# Substitutions in a nanobody against acylphosphatase

The acylphosphatase target: MEKQCSKFIVSGHVQGVGFCYHTSHQGLKLGLTGYAKNLNNGDVEVVACGTPERLEELYLWLQEGPKTASVRQVRRLSSELEHDYQGFEIL

The starting nanobody: EVQLVESGGGLVQPGGSLTLSCAASGFTFSEYGMAWYRQAPGKKRELVAFITTRGNIQYMDSVKGRFTISRDNAKNSVYLQMNSLRAEDTAVYYCAAKERGSPRDSWGQGTLVTVSS

Predicted starting complex, target first:
Amino acid sequence: MEKQCSKFIVSGHVQGVGFCYHTSHQGLKLGLTGYAKNLNNGDVEVVACGTPERLEELYLWLQEGPKTASVRQVRRLSSELEHDYQGFEIL
Amino acid sequence: EVQLVESGGGLVQPGGSLTLSCAASGFTFSEYGMAWYRQAPGKKRELVAFITTRGNIQYMDSVKGRFTISRDNAKNSVYLQMNSLRAEDTAVYYCAAKERGSPRDSWGQGTLVTVSS
Repeated sequence: MEKQCSKFIVSGHVQGVGFCYHTSHQGLKLGLTGYAKNLNNGDVEVVACGTPERLEELYLWLQEGPKTASVRQVRRLSSELEHDYQGFEIL
Repeated sequence: EVQLVESGGGLVQPGGSLTLSCAASGFTFSEYGMAWYRQAPGKKRELVAFITTRGNIQYMDSVKGRFTISRDNAKNSVYLQMNSLRAEDTAVYYCAAKERGSPRDSWGQGTLVTVSS
């Protein structure tokens, strides 16, 4: 079906450990577009757009994260954003 | 050689319980997320439960409160405790190992669970 966008809020020890870099890499490997952004409260915001199947795969990957991070929780927020991202950026 | 062997499937009445086991070998078990998937005839394979290397857990909505995934890294095993079973839970259940940073999953051959009166 059509492209969807989802927002994920990732908490834990997830800043300063390469999380945004690895997330952007994973998003590109899945054919997703969007971004990963460090928030002032220590969380990482991830917005991803693509097929529901690819978004689900990213969601599962975010639960694990890279070896250098300790993910405590991934909150998935329903989002019907219509936005044309180019690639998967780190903001 | 990566091997995942599921066991514990069988015929059970609605409302009953089963415990599925998956024994893993050929890889460093503690470094992999582990999942249970299921596939009913004519249906797509669907994720049932996932447990990360750190023990964080995700369930599909229809099994929350009825199924429990756990892992034992000392025994290289992952388990699925299935309670309050329903006819719609009838499927072949597959154990999967999800390598961090890789799109490649390893799968077992499956174990059949039939819920029927």

The site centered on a target helix carrying Tyr59, Leu60, Gln63 and Glu64, and the loop that followed it. The nanobody's second binding loop, CDR2, lay against this stretch, while CDR1 reached target Lys67 and CDR3 met target Glu64 and Lys29.

Every structure and effect described here was computed from a prediction of the complex, not measured. Numbering is sequential along each chain, with no antibody scheme, and residues are the nanobody's unless marked as the target's. Each step was made from the best design so far, called the reference.

## Step 1: Thr52Ser and Arg54Glu

With serine in place of Thr52 and glutamate in place of Arg54, predicted binding was reduced. Thr52 had rested against target Gln63 and Glu64, and Arg54 had formed a salt bridge with the latter. The variant could not be placed reliably, but repulsion between glutamates is a plausible cause.

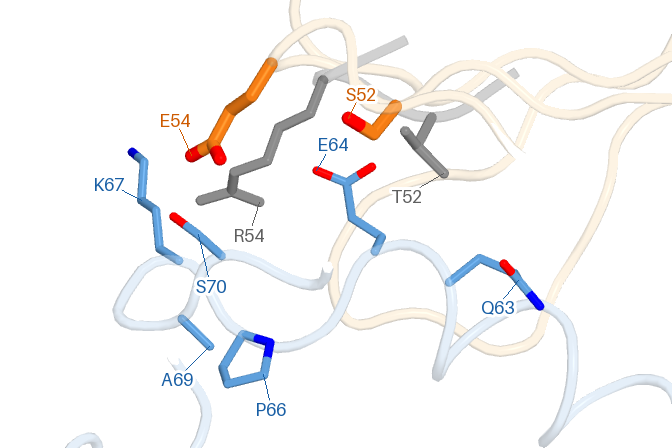
Arg54Glu and Thr52Ser near target Gln63, Glu64 and Lys67, with old side chains gray, new ones orange and target residues blue. In every panel, a dashed line is a polar contact in that particular model; the text goes by what most predictions agree on, which may be fewer bonds.

## Step 2: Gln58Val and Gly101Lys

Valine in place of Gln58 and lysine in place of Gly101 shifted predicted binding very favorably, giving a new reference. Position 58 traded a hydrogen bond to target Tyr59 for packing against target Tyr59, Leu60 and Gln63, a partly nonpolar patch that probably suited valine. Lys101 kept the backbone hydrogen bond to target Lys29. Elsewhere, Lys44 gained a salt bridge to target Glu53, while Arg54 lost its own.

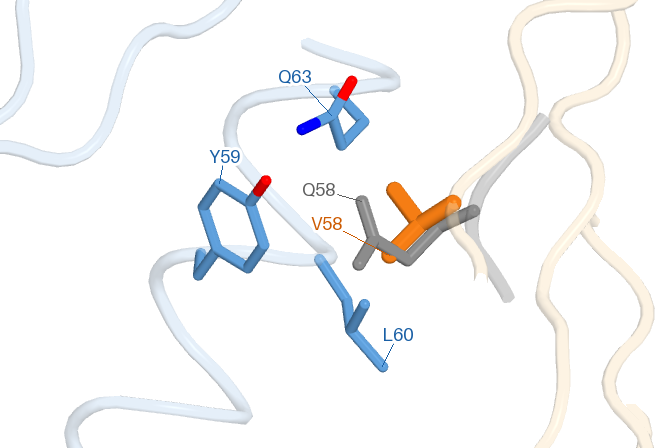
Gln58Val beside target Tyr59, Leu60 and Gln63.

## Step 3: Thr52Glu and Thr53Asn

When glutamate in place of Thr52 and asparagine in place of Thr53 were introduced, predicted binding declined sharply. Both threonines had touched target Glu64, Thr53 with hydrogen bonds. No dependable arrangement emerged, though larger side chains and another negative charge may have fitted poorly there.

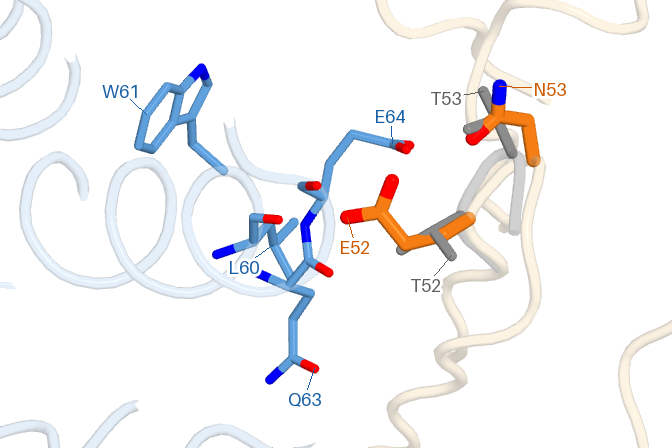
Thr52Glu and Thr53Asn laid onto the reference pose, near target Gln63 and Glu64.

## Step 4: Gly33Ala and Phe50Leu

With alanine in place of Gly33 and leucine in place of Phe50, binding was expected to weaken. Position 33 in CDR1 still only grazed target Glu64, and Leu50 packed against target Leu60 and Gln63. Asn56 exchanged a hydrogen bond to the backbone of target Gln63 for one to target Arg72. These contacts do not clearly explain the loss.

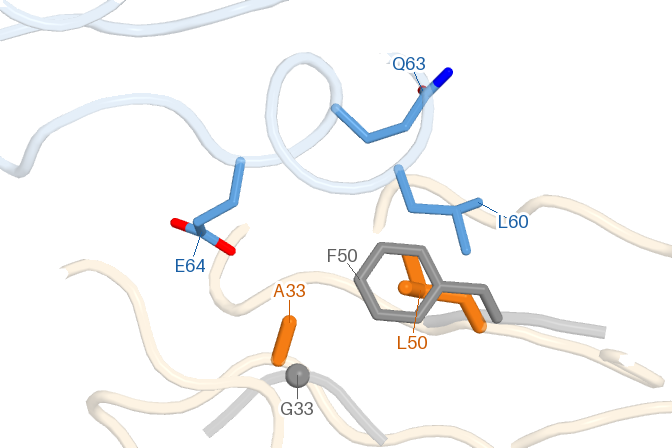
Phe50Leu and Gly33Ala with target Leu60, Gln63 and Glu64.

## Step 5: Thr52Ser and Pro103Leu

Serine in place of Thr52 and leucine in place of Pro103 shifted modelled binding favorably, and both were kept. Ser52 made less contact than threonine had. In CDR3, proline had hardly reached target Leu30, whereas leucine settled against target Lys29 and Leu30. That added nonpolar contact may explain the pair's gain.

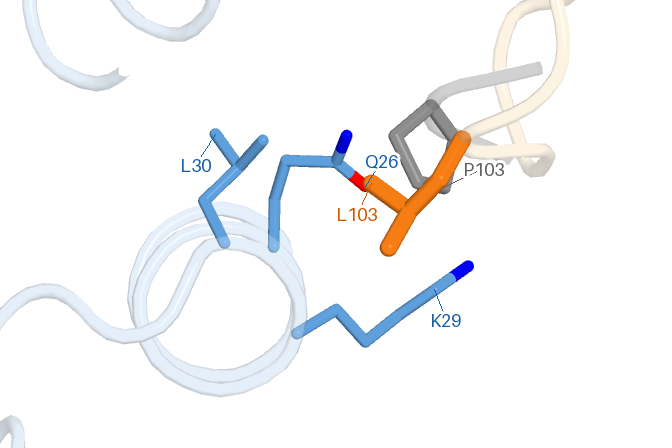
Pro103Leu beside target Gln26, Lys29 and Leu30.

## Step 6: Phe50Leu, Arg54Tyr and Arg100Thr

When the reference took leucine in place of Phe50, tyrosine in place of Arg54 and threonine in place of Arg100, predicted binding fell steeply. Arg100 had paired with target Glu64 and lain along target Pro66 and Lys67, which short, neutral threonine probably could not reproduce. The complex was too uncertain to show new contacts.

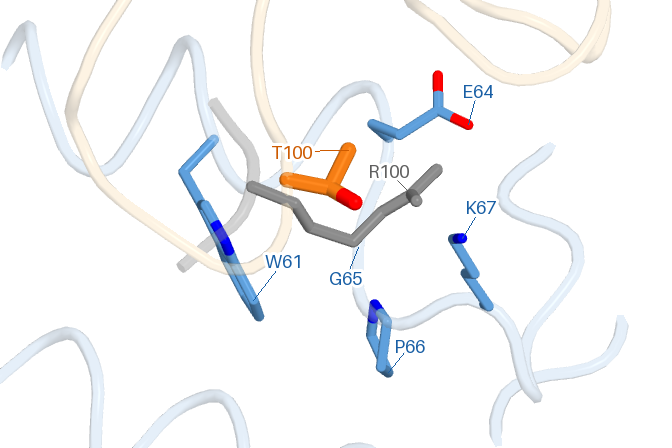
Arg100Thr with target Trp61, Glu64, Pro66 and Lys67.

## Step 7: Thr53Asn, Lys98Glu and Leu103Ser

With asparagine in place of Thr53, glutamate in place of Lys98 and serine in place of Leu103, computed binding was greatly reduced. The variant had no trustworthy placement. Reversing the charge of Lys98 probably turned its salt bridge with target Glu57 into repulsion, while serine offered less surface to target Leu30.

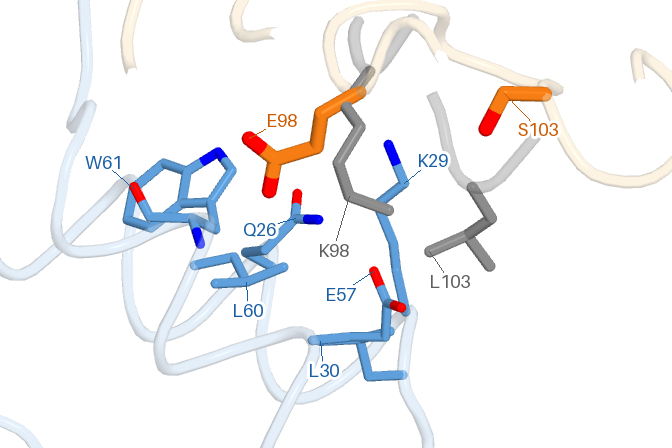
Lys98Glu and Leu103Ser laid onto the reference pose, near target Lys29, Leu30 and Glu57.

## Step 8: Asn56Tyr, Lys98Arg and Lys101Arg

Tyrosine in place of Asn56, with arginine in place of both Lys98 and Lys101, shifted predicted binding very unfavorably. Asn56 had hydrogen bonded to the backbone of target Gln63 and Val71. The new geometry was uncertain, but charge was conserved, suggesting a problem of size or shape.

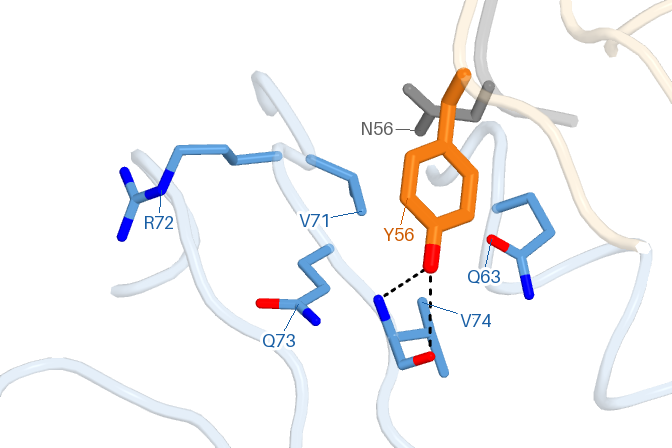
Asn56Tyr near target Gln63, Val71 and Arg72.

## Step 9: Phe50Met and Lys98Asn

When methionine in place of Phe50 and asparagine in place of Lys98 were introduced, modelled binding declined greatly. Both positions stopped packing against target Leu60, and the salt bridge to target Glu57 disappeared. Lysine probably served twice here, supplying a nonpolar stem and a charged tip.

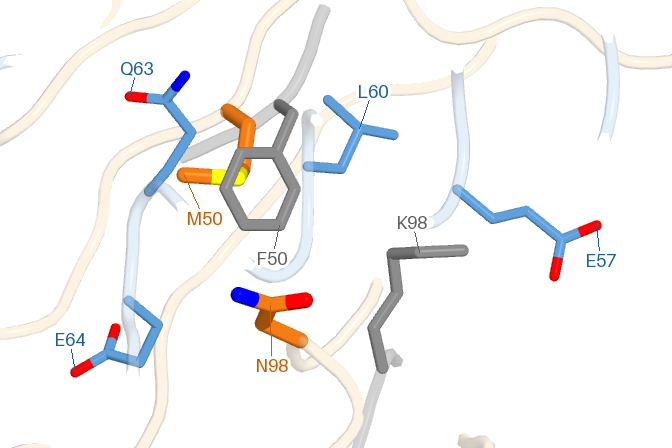
Phe50Met and Lys98Asn with target Glu57, Leu60 and Gln63.

## Step 10: Arg54Gly and Asn56Gly

With glycine in place of both Arg54 and Asn56, predicted binding was reduced. These CDR2 residues had hydrogen bonded to the target backbone, at Glu64 and Ala69 and at Gln63 and Val71 respectively. Lacking side chains, the glycines merely brushed the surface, which likely accounts for the decline.

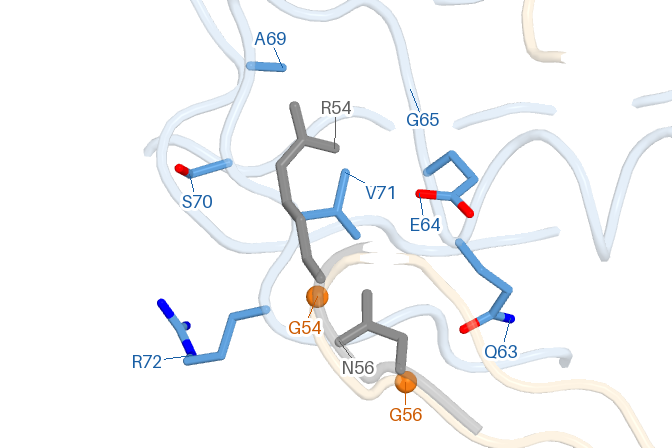
Arg54Gly and Asn56Gly near target Gln63, Glu64, Ala69 and Val71.

## Step 11: Glu31Asp, Thr53Ser and Lys101Gly

Aspartate in place of Glu31, serine in place of Thr53 and glycine in place of Lys101 moved predicted binding in a favorable direction, and all were carried forward. Ser53 preserved the hydrogen bonds to target Glu64, and the restored Gly101 held target Lys29 through its backbone. The shorter Asp31 lost the salt bridge to target Lys67, so the contacts leave this gain unexplained.

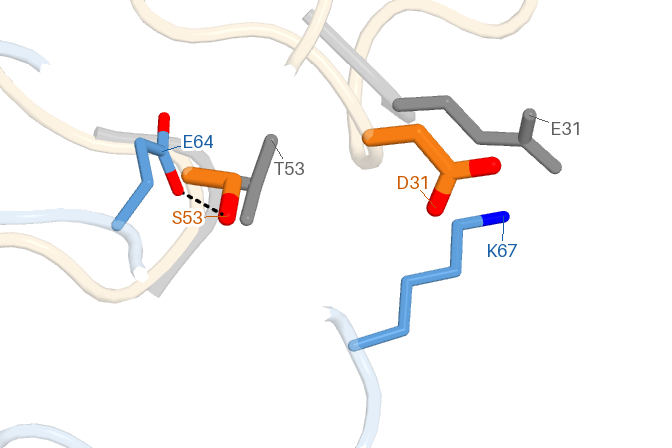
Thr53Ser and Glu31Asp beside target Glu64 and Lys67.

## Step 12: Ser53Thr, Lys98Arg and Asp105Phe

When the reference received threonine in place of Ser53, arginine in place of Lys98 and phenylalanine in place of Asp105, computed binding declined. Phe105 removed a negative charge near target Glu57 and leaned on target Leu60. However, position 98 lost its salt bridge and Gly33 its backbone hydrogen bond to target Glu64, perhaps outweighing those benefits.

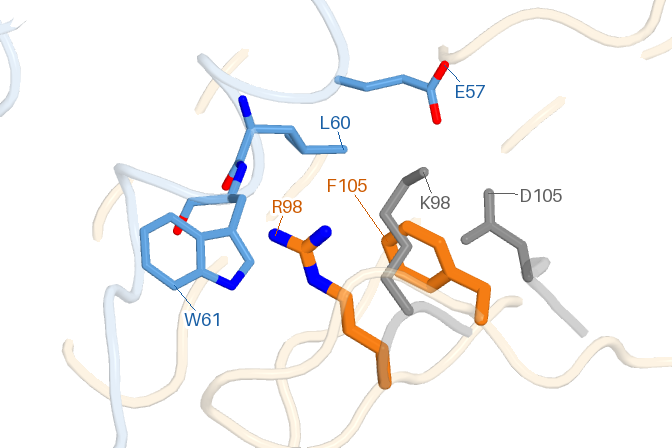
Lys98Arg and Asp105Phe with target Glu57, Leu60 and Trp61.

## Step 13: Arg54Glu and Arg100Ile

With glutamate in place of Arg54 and isoleucine in place of Arg100, binding was expected to be much weaker. Position 54 gave up its hydrogen bond to target Ser70. Ile100 still touched target Glu64, but without the salt bridge or loop contacts. Losing positive charge around that glutamate was probably costly.

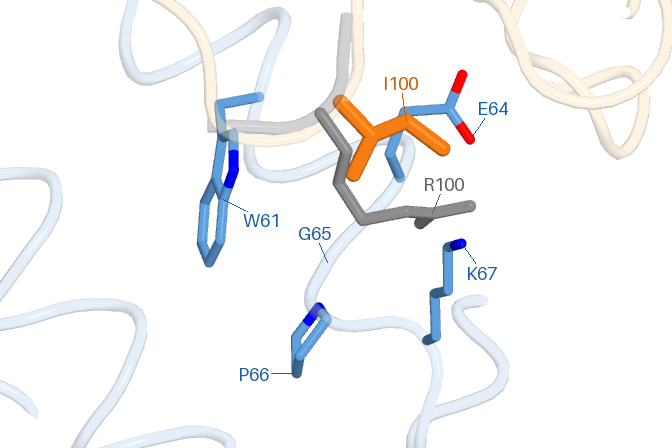
Arg100Ile near target Glu64, Gly65, Pro66 and Lys67.

## Step 14: Tyr32Phe, Phe50Tyr and Arg100Lys

Phenylalanine in place of Tyr32, tyrosine in place of Phe50 and lysine in place of Arg100 shifted modelled binding strongly for the worse. The aromatic positions kept their partners, but Lys100 retained only packing against target Glu64. Arginine's broad, hydrogen bonding tip may therefore matter beyond its charge.

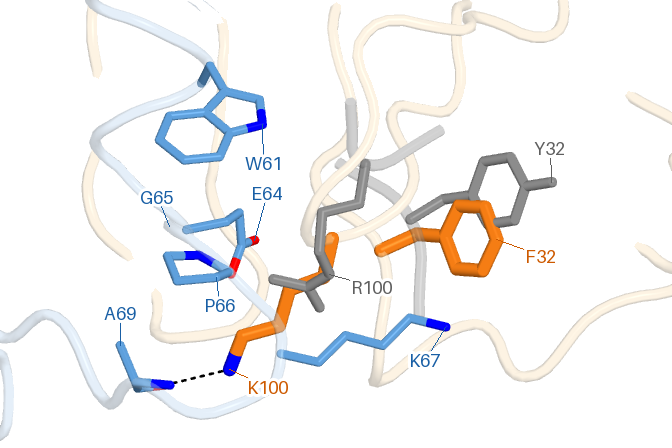
Arg100Lys and Tyr32Phe with target Glu64, Gly65, Pro66 and Lys67.

## Step 15: Asn56Thr and Lys98His

When threonine in place of Asn56 and histidine in place of Lys98 were introduced, predicted binding dropped sharply. Thr56 hydrogen bonded to target Gln63 but lost asparagine's hold on the backbone. Histidine, shorter than lysine and usually neutral, made no salt bridge to target Glu57. Arg100, Gly101 and Leu103 also lost contacts, suggesting a wider loosening of CDR3.

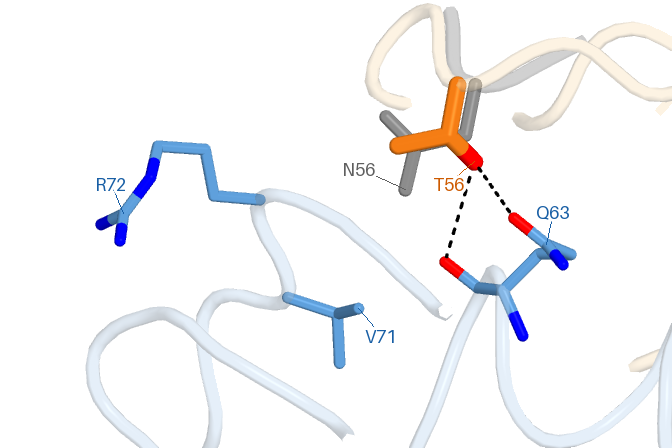
Asn56Thr beside target Gln63, Val71 and Arg72.

## Step 16: Phe50Tyr, Ser53Thr and Val58Ile

With tyrosine in place of Phe50, threonine in place of Ser53 and isoleucine in place of Val58, computed binding was much reduced. Tyr50 and Thr53 kept the existing contacts, but Ile58 no longer packed against target Leu60, and Gly33, Ser52 and Arg100 lost interactions. Together, the slightly larger side chains may have disturbed a close fit.

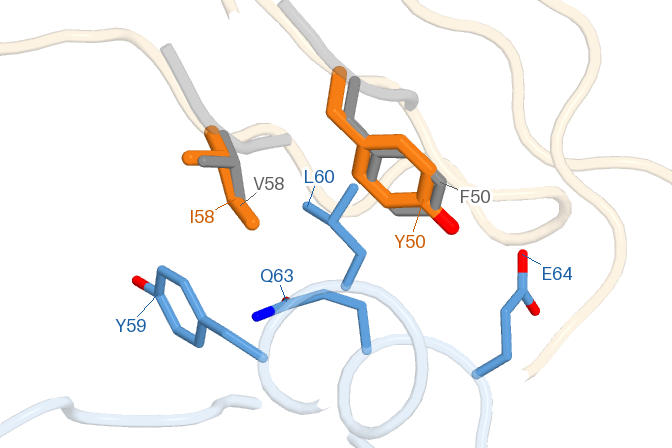
Val58Ile and Phe50Tyr with target Tyr59, Leu60 and Gln63.

## Step 17: Ser53Leu, Arg54Lys and Ser102Leu

Leucine in place of both Ser53 and Ser102, with lysine in place of Arg54, shifted predicted binding very unfavorably. Leu53 had no hydroxyl to offer target Glu64, a likely contributor. Lys54 bonded to the backbone of target Ala69 instead of to target Ser70, and Leu102 only skimmed the target.

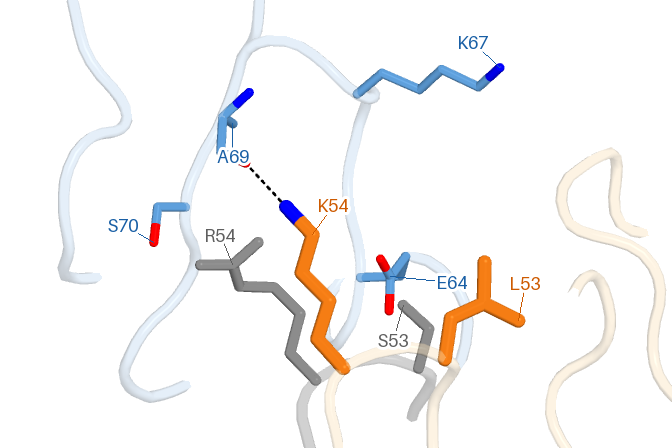
Arg54Lys and Ser53Leu near target Glu64, Ala69 and Ser70.

## The best design and what the target wants

The reference from step 11 ranked highest, with predicted binding far better than the start. It carried Asp31, Ser52, Ser53, Val58 and Leu103.

Its sequence: EVQLVESGGGLVQPGGSLTLSCAASGFTFSDYGMAWYRQAPGKKRELVAFISSRGNIVYMDSVKGRFTISRDNAKNSVYLQMNSLRAEDTAVYYCAAKERGSLRDSWGQGTLVTVSS

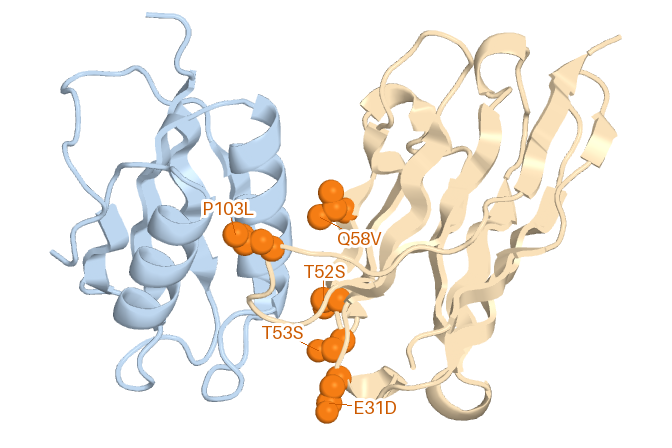
The final complex, with the target pale blue, the nanobody pale orange and side chains that differ from the start as orange spheres.

Because substitutions came in groups, preferences at single positions remain inferences. The predictions favor positive side chains facing the helix's glutamates, specifically Lys98 for target Glu57 and Arg100 for target Glu64 and the adjoining loop. They favor nonpolar cover for target Leu60 from Leu47, Phe50 and Val58, and for target Lys29 and Leu30 from Leu103. In CDR2, they favor small hydroxyl side chains at 52 and 53, Arg54 reaching the target loop, and Asn56 bonding to the target backbone. Position 101 made its contact without needing a side chain.

The predictions disfavor acidic residues at 52, 54 or 98, and extra bulk at 53, 56 or 58. Even similar side chains deserve caution, since every variant that replaced Phe50, Lys98 or Arg100 was predicted to bind less well.